The target was a RinA-family phage transcriptional activator from Eubacteriaceae: MTLQELEQLPKRRERIENLKDQLEEIRARTLISSRPRLDNVQGGFRSDKTGDTATKCADISKMLNDEINEYAKAYKEILTYLDKCRDKGLIDYDFYLLAFGRFIRCNTWNDIGQWLGKNRSSCHKRFKRDLHNIITD

The starting binder was a 117-residue nanobody: QVQLVESGGGLVQPGGSLRLSCAASRSNLSNYDTGWYRQAPGKERESVASHLVLDKTLYADSVKGRFTISRDNAKNTVYLQMNSLKPEDTAVYYCTTGPVTGRAVSWGQGTQVTVSS

Co-folded model of the target and the binder:
Amino acid sequence: MTLQELEQLPKRRERIENLKDQLEEIRARTLISSRPRLDNVQGGFRSDKTGDTATKCADISKMLNDEINEYAKAYKEILTYLDKCRDKGLIDYDFYLLAFGRFIRCNTWNDIGQWLGKNRSSCHKRFKRDLHNIITD
Amino acid sequence: QVQLVESGGGLVQPGGSLRLSCAASRSNLSNYDTGWYRQAPGKERESVASHLVLDKTLYADSVKGRFTISRDNAKNTVYLQMNSLKPEDTAVYYCTTGPVTGRAVSWGQGTQVTVSS
């Protein structure tokens, strides 16, 4: 796999979170604007405003589901690749954990250091040293 | 915020077995990657076993075939079955978690394992 393919999960995760935020915003607006009024049992409602909002929610929900499916596919592909690299002896257990933290968990080097109980700079240095063993042009 | 408590450590003879437990509270372990780490005196902490999402298990080469990580979601507990113990396995053993997103890491206080005649 290329380095770009190994690093795809942060961007996919960001798209998923953006879609979640859009859906939450639309639902919050719909809840507020649909609040019943005590003095207006018939608000002259002839527009398809509720239908338009439901269509937008359905469209965004489909986009979110598609992105989650693509994320899961990419996740499994990267994980399978790292497994193959370890099975071939191209990487050891310690590098596998660094690559898992970086590519799969999308952690910062500070978070990886905390996770592994190791110095952040040591984690990054080790990763840079051995990364060439798993990347292709 | 998950809280972790390790137990099951002790003194055992070479070739013996121990089962470590890591009980979690305030959150379900099914939402986390989990792992066991050990630290011997004067050495850096090292990962020995991991239980990752999609039920993926990983082992350090030094313990592969001897140690088994497992999770019981009903008991909200992660286990490390340690067989064929060697003096080199003497360490404080810690369990850890991170969320699936990798944002939060929790560590227990550790349990001592001593392998000695």

The site was mostly helical. On the target, aromatic residues such as Tyr75, Tyr93, Tyr96, Phe100 and Trp115 lay alongside the charged Asp83, Arg86 and Arg105, and the nanobody met them with its three CDR loops and part of its framework. Numbering runs sequentially along each chain, without an antibody scheme. All structures and outcomes here were computed, and none was measured in an experiment. Each variant was compared with the best design so far, called the reference.

The first variant, K56Y+Y59W, changed CDR2, where Lys56 formed a salt bridge with target Asp83 and the backbone of Tyr59 hydrogen-bonded to target Arg86. Relative to the starting design, predicted affinity was sharply lowered, and the pair was dropped. No reliable bound structure emerged. Tyrosine cannot form a salt bridge, which was a plausible cost, although the bulky tryptophan may have contributed.

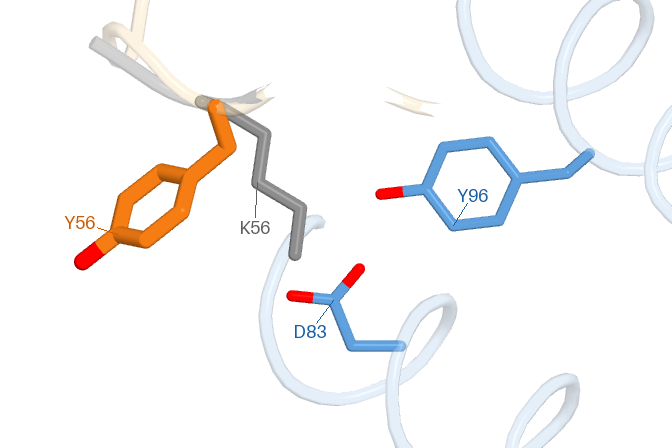
K56Y laid onto the earlier design's pose, with the old side chain in gray, the new one in orange, and target Asp83 and Tyr96 in blue. Each close-up shows one of several predicted models, with close polar atoms joined by dashes; only those that persist from model to model count as bonds in the text.

L54W+G98W replaced CDR2's Leu54, which rested against target Tyr75, and CDR3's Gly98, which grazed target Arg105. The bottom line was that predicted binding was about the same, so the reference stayed. Trp54 spread over target Ala72, Tyr75 and Lys76, Trp98 leaned on target Arg105, and framework Tyr37 gained a hydrogen bond to target Trp115. The added contacts brought no clear benefit, for reasons the structure did not reveal.

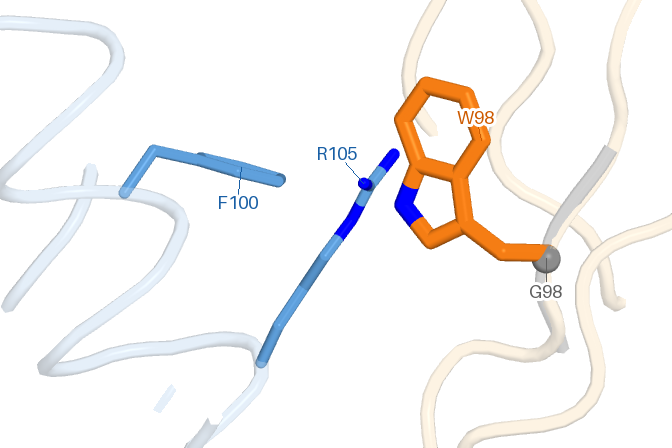
G98W near target Phe100 and Arg105, with the old binder laid onto the new pose.

D33N+L58Y altered CDR1's Asp33, the salt-bridge partner of target Arg105, and CDR2's Leu58, which sat against target Tyr93 and Tyr96. The modeling suggested that this greatly loosened binding, and neither mutation was kept. The binder could not be placed with confidence. Asparagine removed a charge while staying polar, and tyrosine may have been too large for the leucine's spot.

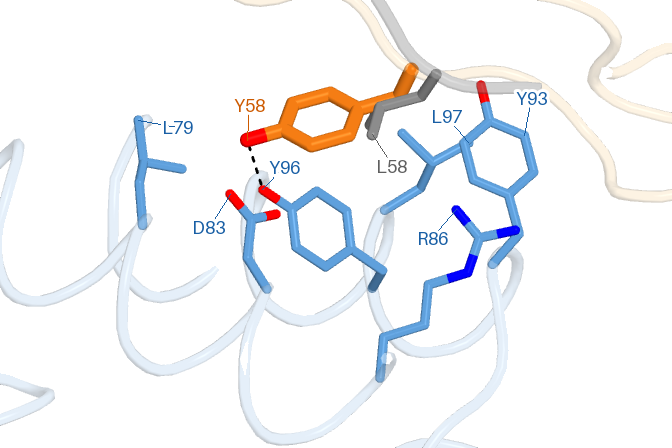
L58Y among target residues including Arg86, Tyr93, Tyr96 and Leu97.

D33Q+L58Y put glutamine in place of the aspartate facing target Arg105 and repeated the leucine swap beside target Tyr93 and Tyr96. The takeaway was that predicted binding deteriorated badly, leaving the reference unchanged. Again there was no dependable pose. The shared L58Y was a natural suspect, but both variants also put a neutral amide at binder position 33, so the causes could not be separated.

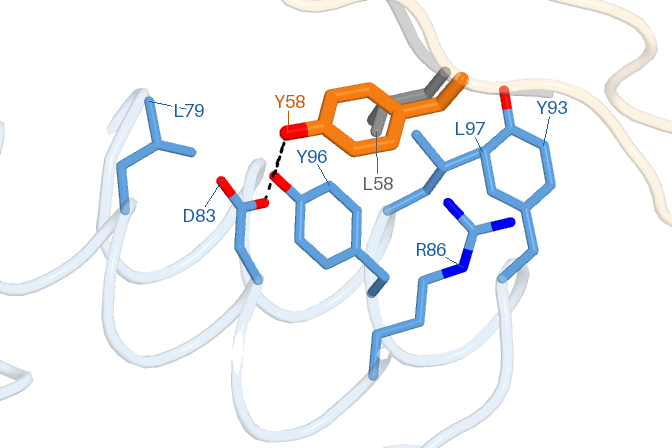
L58Y in this variant, with target residues including Leu79, Asp83, Tyr93 and Tyr96.

D33I+T101W exchanged the same salt-bridging Asp33, along with CDR3's Thr101, which had no consistent target contact. Computed binding came out stronger than for the reference, and this variant took its place. Ile33 nestled against target Phe100, Arg105 and Trp115, while Trp101 reached target Arg13. Elsewhere, the backbone of binder Ala49 gained a hydrogen bond to target Tyr93, and binder Val53 and Lys56 picked up packing with target Phe100 and Asp83, respectively. Two aromatic side chains and an arginine's hydrocarbon stem may suit isoleucine better than a charged group, though the tryptophan could also have supplied the gain.

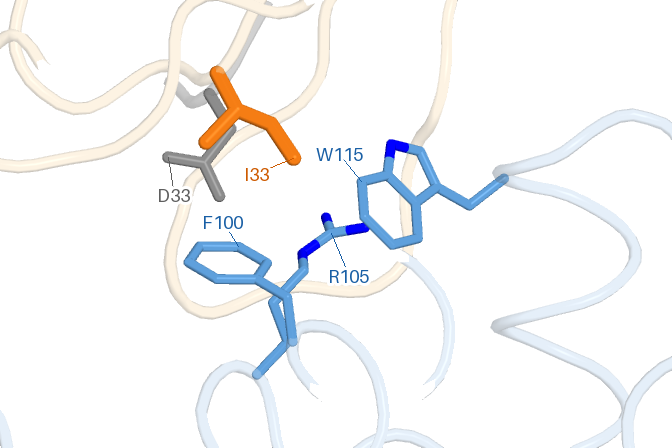
D33I with target Phe100, Arg105 and Trp115.

On that background came K56F+V105I. Binder Lys56 was paired with target Asp83, and CDR3's Val105 touched target Trp115. The predicted consequence was much worse binding, and the variant was set aside. Phe56 lay against target Leu79 and Asp83, and Ile105 kept the valine's contact. Framework Glu44 gained a salt bridge to target Lys118, while binder Val53 lost touch with target Phe100. Placing a nonpolar ring beside an aspartate that had just lost its charge partner was the likeliest cost.

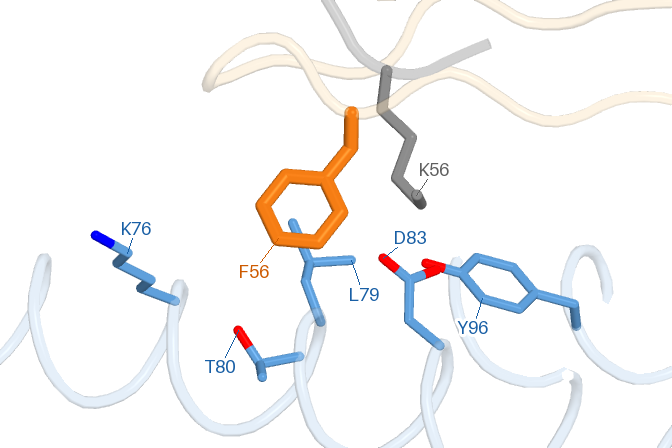
K56F with target residues including Leu79, Asp83 and Tyr96.

Y59D+G102L changed binder residues that hydrogen-bonded through their backbones: Tyr59 to target Arg86, and CDR3's Gly102 to target Arg105 and Asn107. Predicted affinity was neither clearly raised nor lowered, so the reference stood. The bonds to both target arginines survived, as backbone bonds often can when side chains change. The bond to target Asn107 disappeared, and framework Asp61 came close to the like-charged target Asp92, without an evident net penalty.

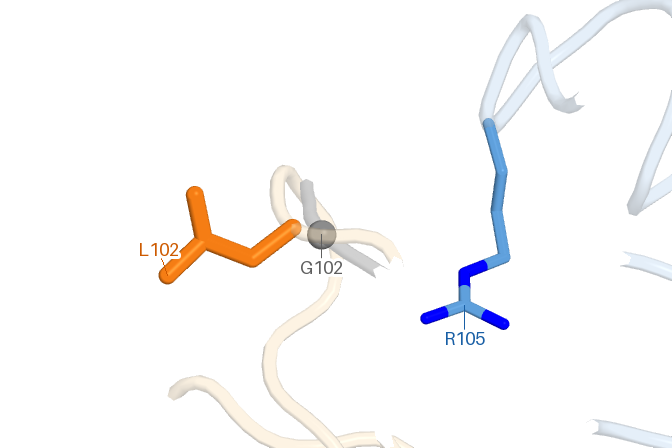
G102L beside target Arg105.

I33G+G98E replaced binder Ile33, in contact with target Phe100, Arg105 and Trp115, and binder Gly98, which only brushed that arginine. The bottom line was far poorer predicted binding, and both mutations were discarded. The model settled on no trustworthy complex. Glycine presumably gave up the isoleucine's packing, and any attraction between the new glutamate and target Arg105 did not rescue the variant.

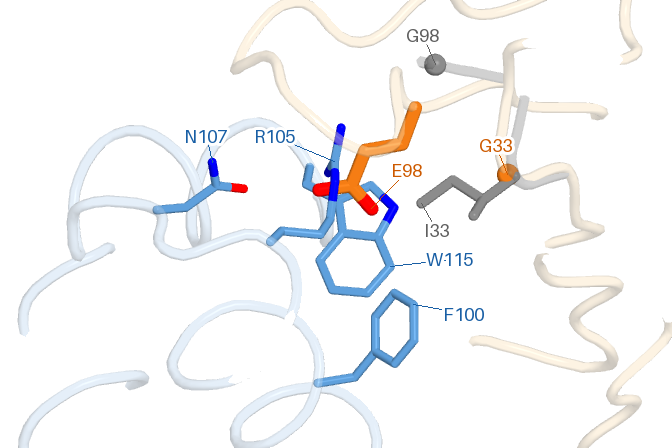
I33G+G98E laid onto the earlier design's pose, with target Phe100, Arg105, Asn107 and Trp115.

K56L+R103K involved the binder's salt bridges from Lys56 to target Asp83 and from CDR3's Arg103 to target Asp111. The modeled complex suggested much looser binding, so the reference was retained. Leu56 touched target Tyr96, and Lys103 stayed against target Asp111 but no longer formed the bridge, despite its positive charge. Binder Val100 gained contact with target Tyr75, while framework Arg45 lost its backbone hydrogen bond to target Lys118. The missing charge pairs probably outweighed the new packing.

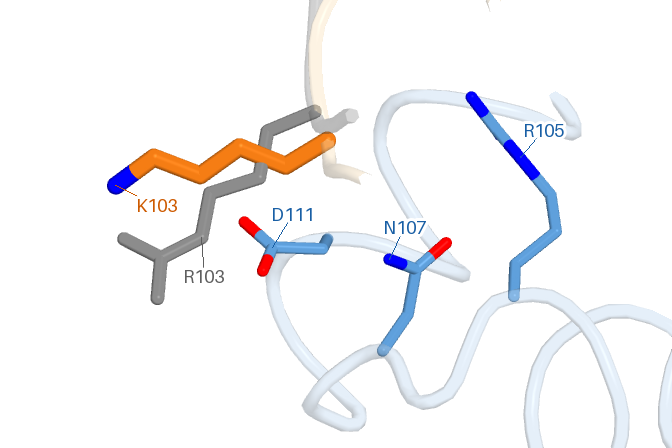
R103K with target Arg105, Asn107 and Asp111.

I33P+L52A changed binder side chains that shared target Phe100: Ile33, which also met target Arg105 and Trp115, and CDR2's Leu52, which also met target Tyr96. Here the takeaway was a steep deterioration in expected binding, and the pair went no further. With no credible pose, the reason was uncertain. Both replacements offered the aromatic patch less hydrophobic surface, and proline may also have distorted the backbone.

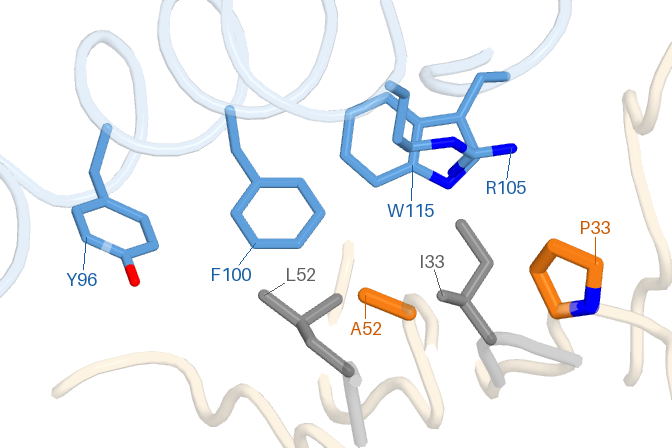
I33P+L52A with target Tyr96, Phe100, Arg105 and Trp115.

P99I+G102K lay within CDR3, where the backbones of Pro99 and Gly102 hydrogen-bonded to target Arg105, and the glycine also to target Asn107. Predicted binding came out weaker than for the reference, which remained in place. Ile99 only skimmed target Arg105, and Lys102 kept its bond to that arginine but not to the asparagine. Proline may have held the loop in a shape suited to hydrogen bonding, and lysine added positive charge near an already positive residue.

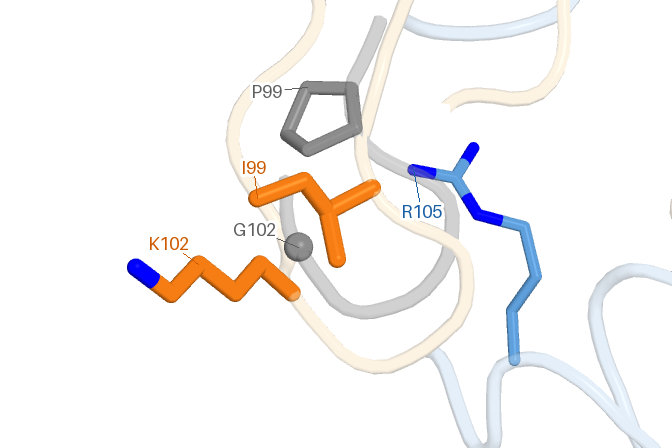
P99I+G102K around target Arg105.

L58E+P99L substituted binder Leu58, seated against target Tyr93 and Tyr96, and binder Pro99, with its backbone bond to target Arg105. The computed consequence was that binding worsened greatly, and neither mutation was carried forward. The bound arrangement was too uncertain to read. Burying a carboxylate against aromatic rings is usually costly, and losing the proline may again have unsettled CDR3.

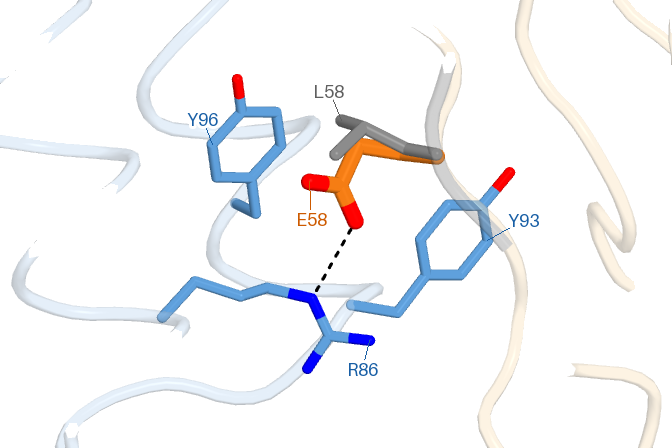
L58E with target Arg86, Tyr93 and Tyr96.

K56R+G98P revisited binder Lys56, the partner of target Asp83, and binder Gly98, at the edge of target Arg105. Predicted affinity was raised, and both mutations joined D33I+T101W in the reference. Arg56 kept the salt bridge and added packing against target Leu79, while Pro98 made only glancing contact with target Arg105 and Trp115. Unlike the tyrosine, phenylalanine and leucine tried there, arginine preserved the positive charge. Proline may also have stiffened CDR3, so the credit could not be assigned to either alone.

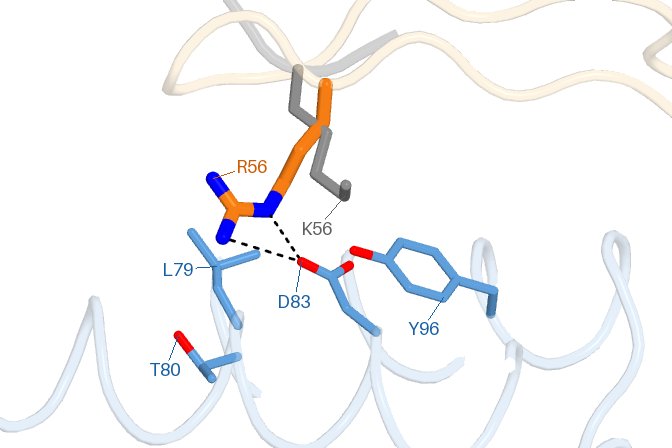
K56R with target Leu79, Thr80, Asp83 and Tyr96.

L52W+L54Y put aromatics in CDR2, where Leu52 rested on target Tyr96 and Phe100, and Leu54 now only lightly touched target Tyr75, Lys76 and Leu79. The bottom line was much poorer modeled binding, and the reference held. No convincing pose was found. Since binder position 54 had earlier accommodated tryptophan, crowding at position 52 seemed the more likely explanation.

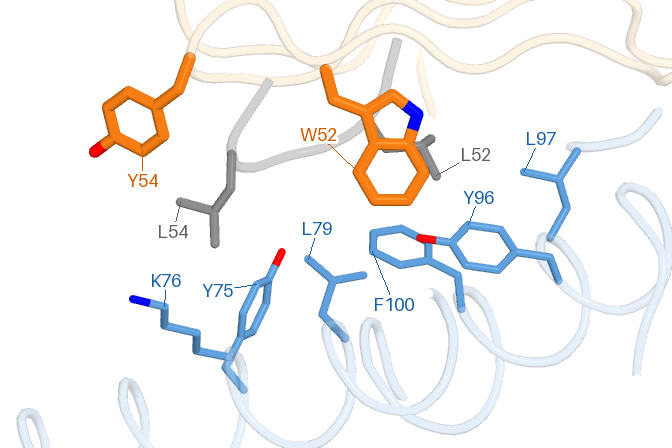
L52W+L54Y with target residues including Tyr75, Leu79, Tyr96 and Phe100.

V53F+T57I changed CDR2's Val53, which by now contacted target Tyr75, Leu79 and Phe100, and its Thr57, which had no lasting target contact. The modeled complex suggested tighter binding, and the variant became the reference. Phe53 lay against target Tyr75 and Phe100, and neighboring binder Leu54 settled against target Lys76. Ile57 still made no regular contact. Ring-to-ring packing was the simplest explanation, though an indirect effect of the isoleucine remained possible.

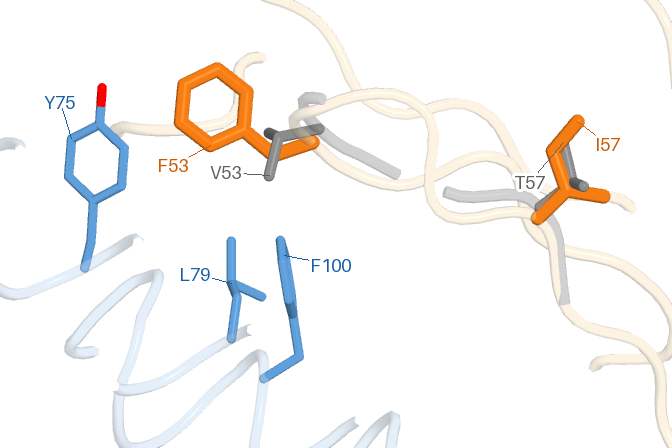
V53F+T57I with target Tyr75, Leu79 and Phe100.

The best design overall carried D33I+V53F+K56R+T57I+G98P+T101W, had a confidently modeled interface, and was predicted to bind far better than the start: QVQLVESGGGLVQPGGSLRLSCAASRSNLSNYITGWYRQAPGKERESVASHLFLDRILYADSVKGRFTISRDNAKNTVYLQMNSLKPEDTAVYYCTTPPVWGRAVSWGQGTQVTVSS

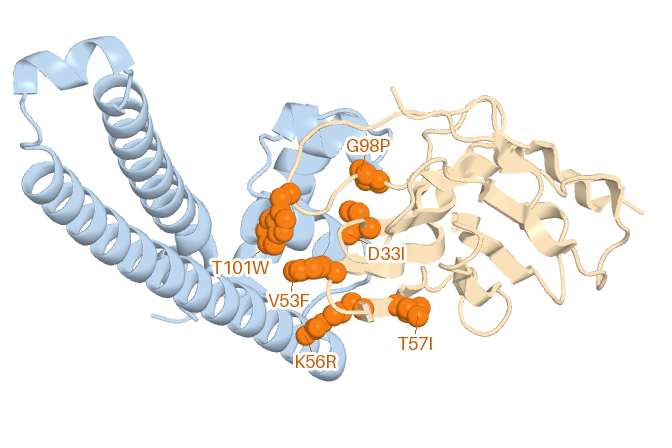
The whole final complex, with the target in pale blue, the binder in pale orange, and the side chains that differ from the start as orange spheres.

Against this target, the predictions favored well-fitted hydrophobic side chains over the aromatic surface. That meant binder Ile33 against target Phe100 and Trp115, binder Leu52 and Leu58 along target Tyr93, Tyr96 and Phe100, and rings at binder positions 53 and 101 beside target Tyr75. Binder Trp101, first modeled at target Arg13, ended up on target Tyr71, Tyr75 and Ile104, so its placement was less certain.

They also favored arginines at binder positions 56 and 103, opposite target Asp83 and Asp111, and a CDR3 with Pro98 and Pro99 that offered its backbone to target Arg105. The framework carried part of the interface too, with Ser47 at target Tyr93, and Tyr37 and Trp107 along target Gln114 to Leu116.

Because mutations always came in pairs, the cautions for single binder positions are inferences. The predictions argued against an uncharged residue at 56, lysine at 103, an amide, glycine or proline at 33, a much smaller or larger residue at 52, tyrosine or glutamate at 58, and giving up the proline at 99.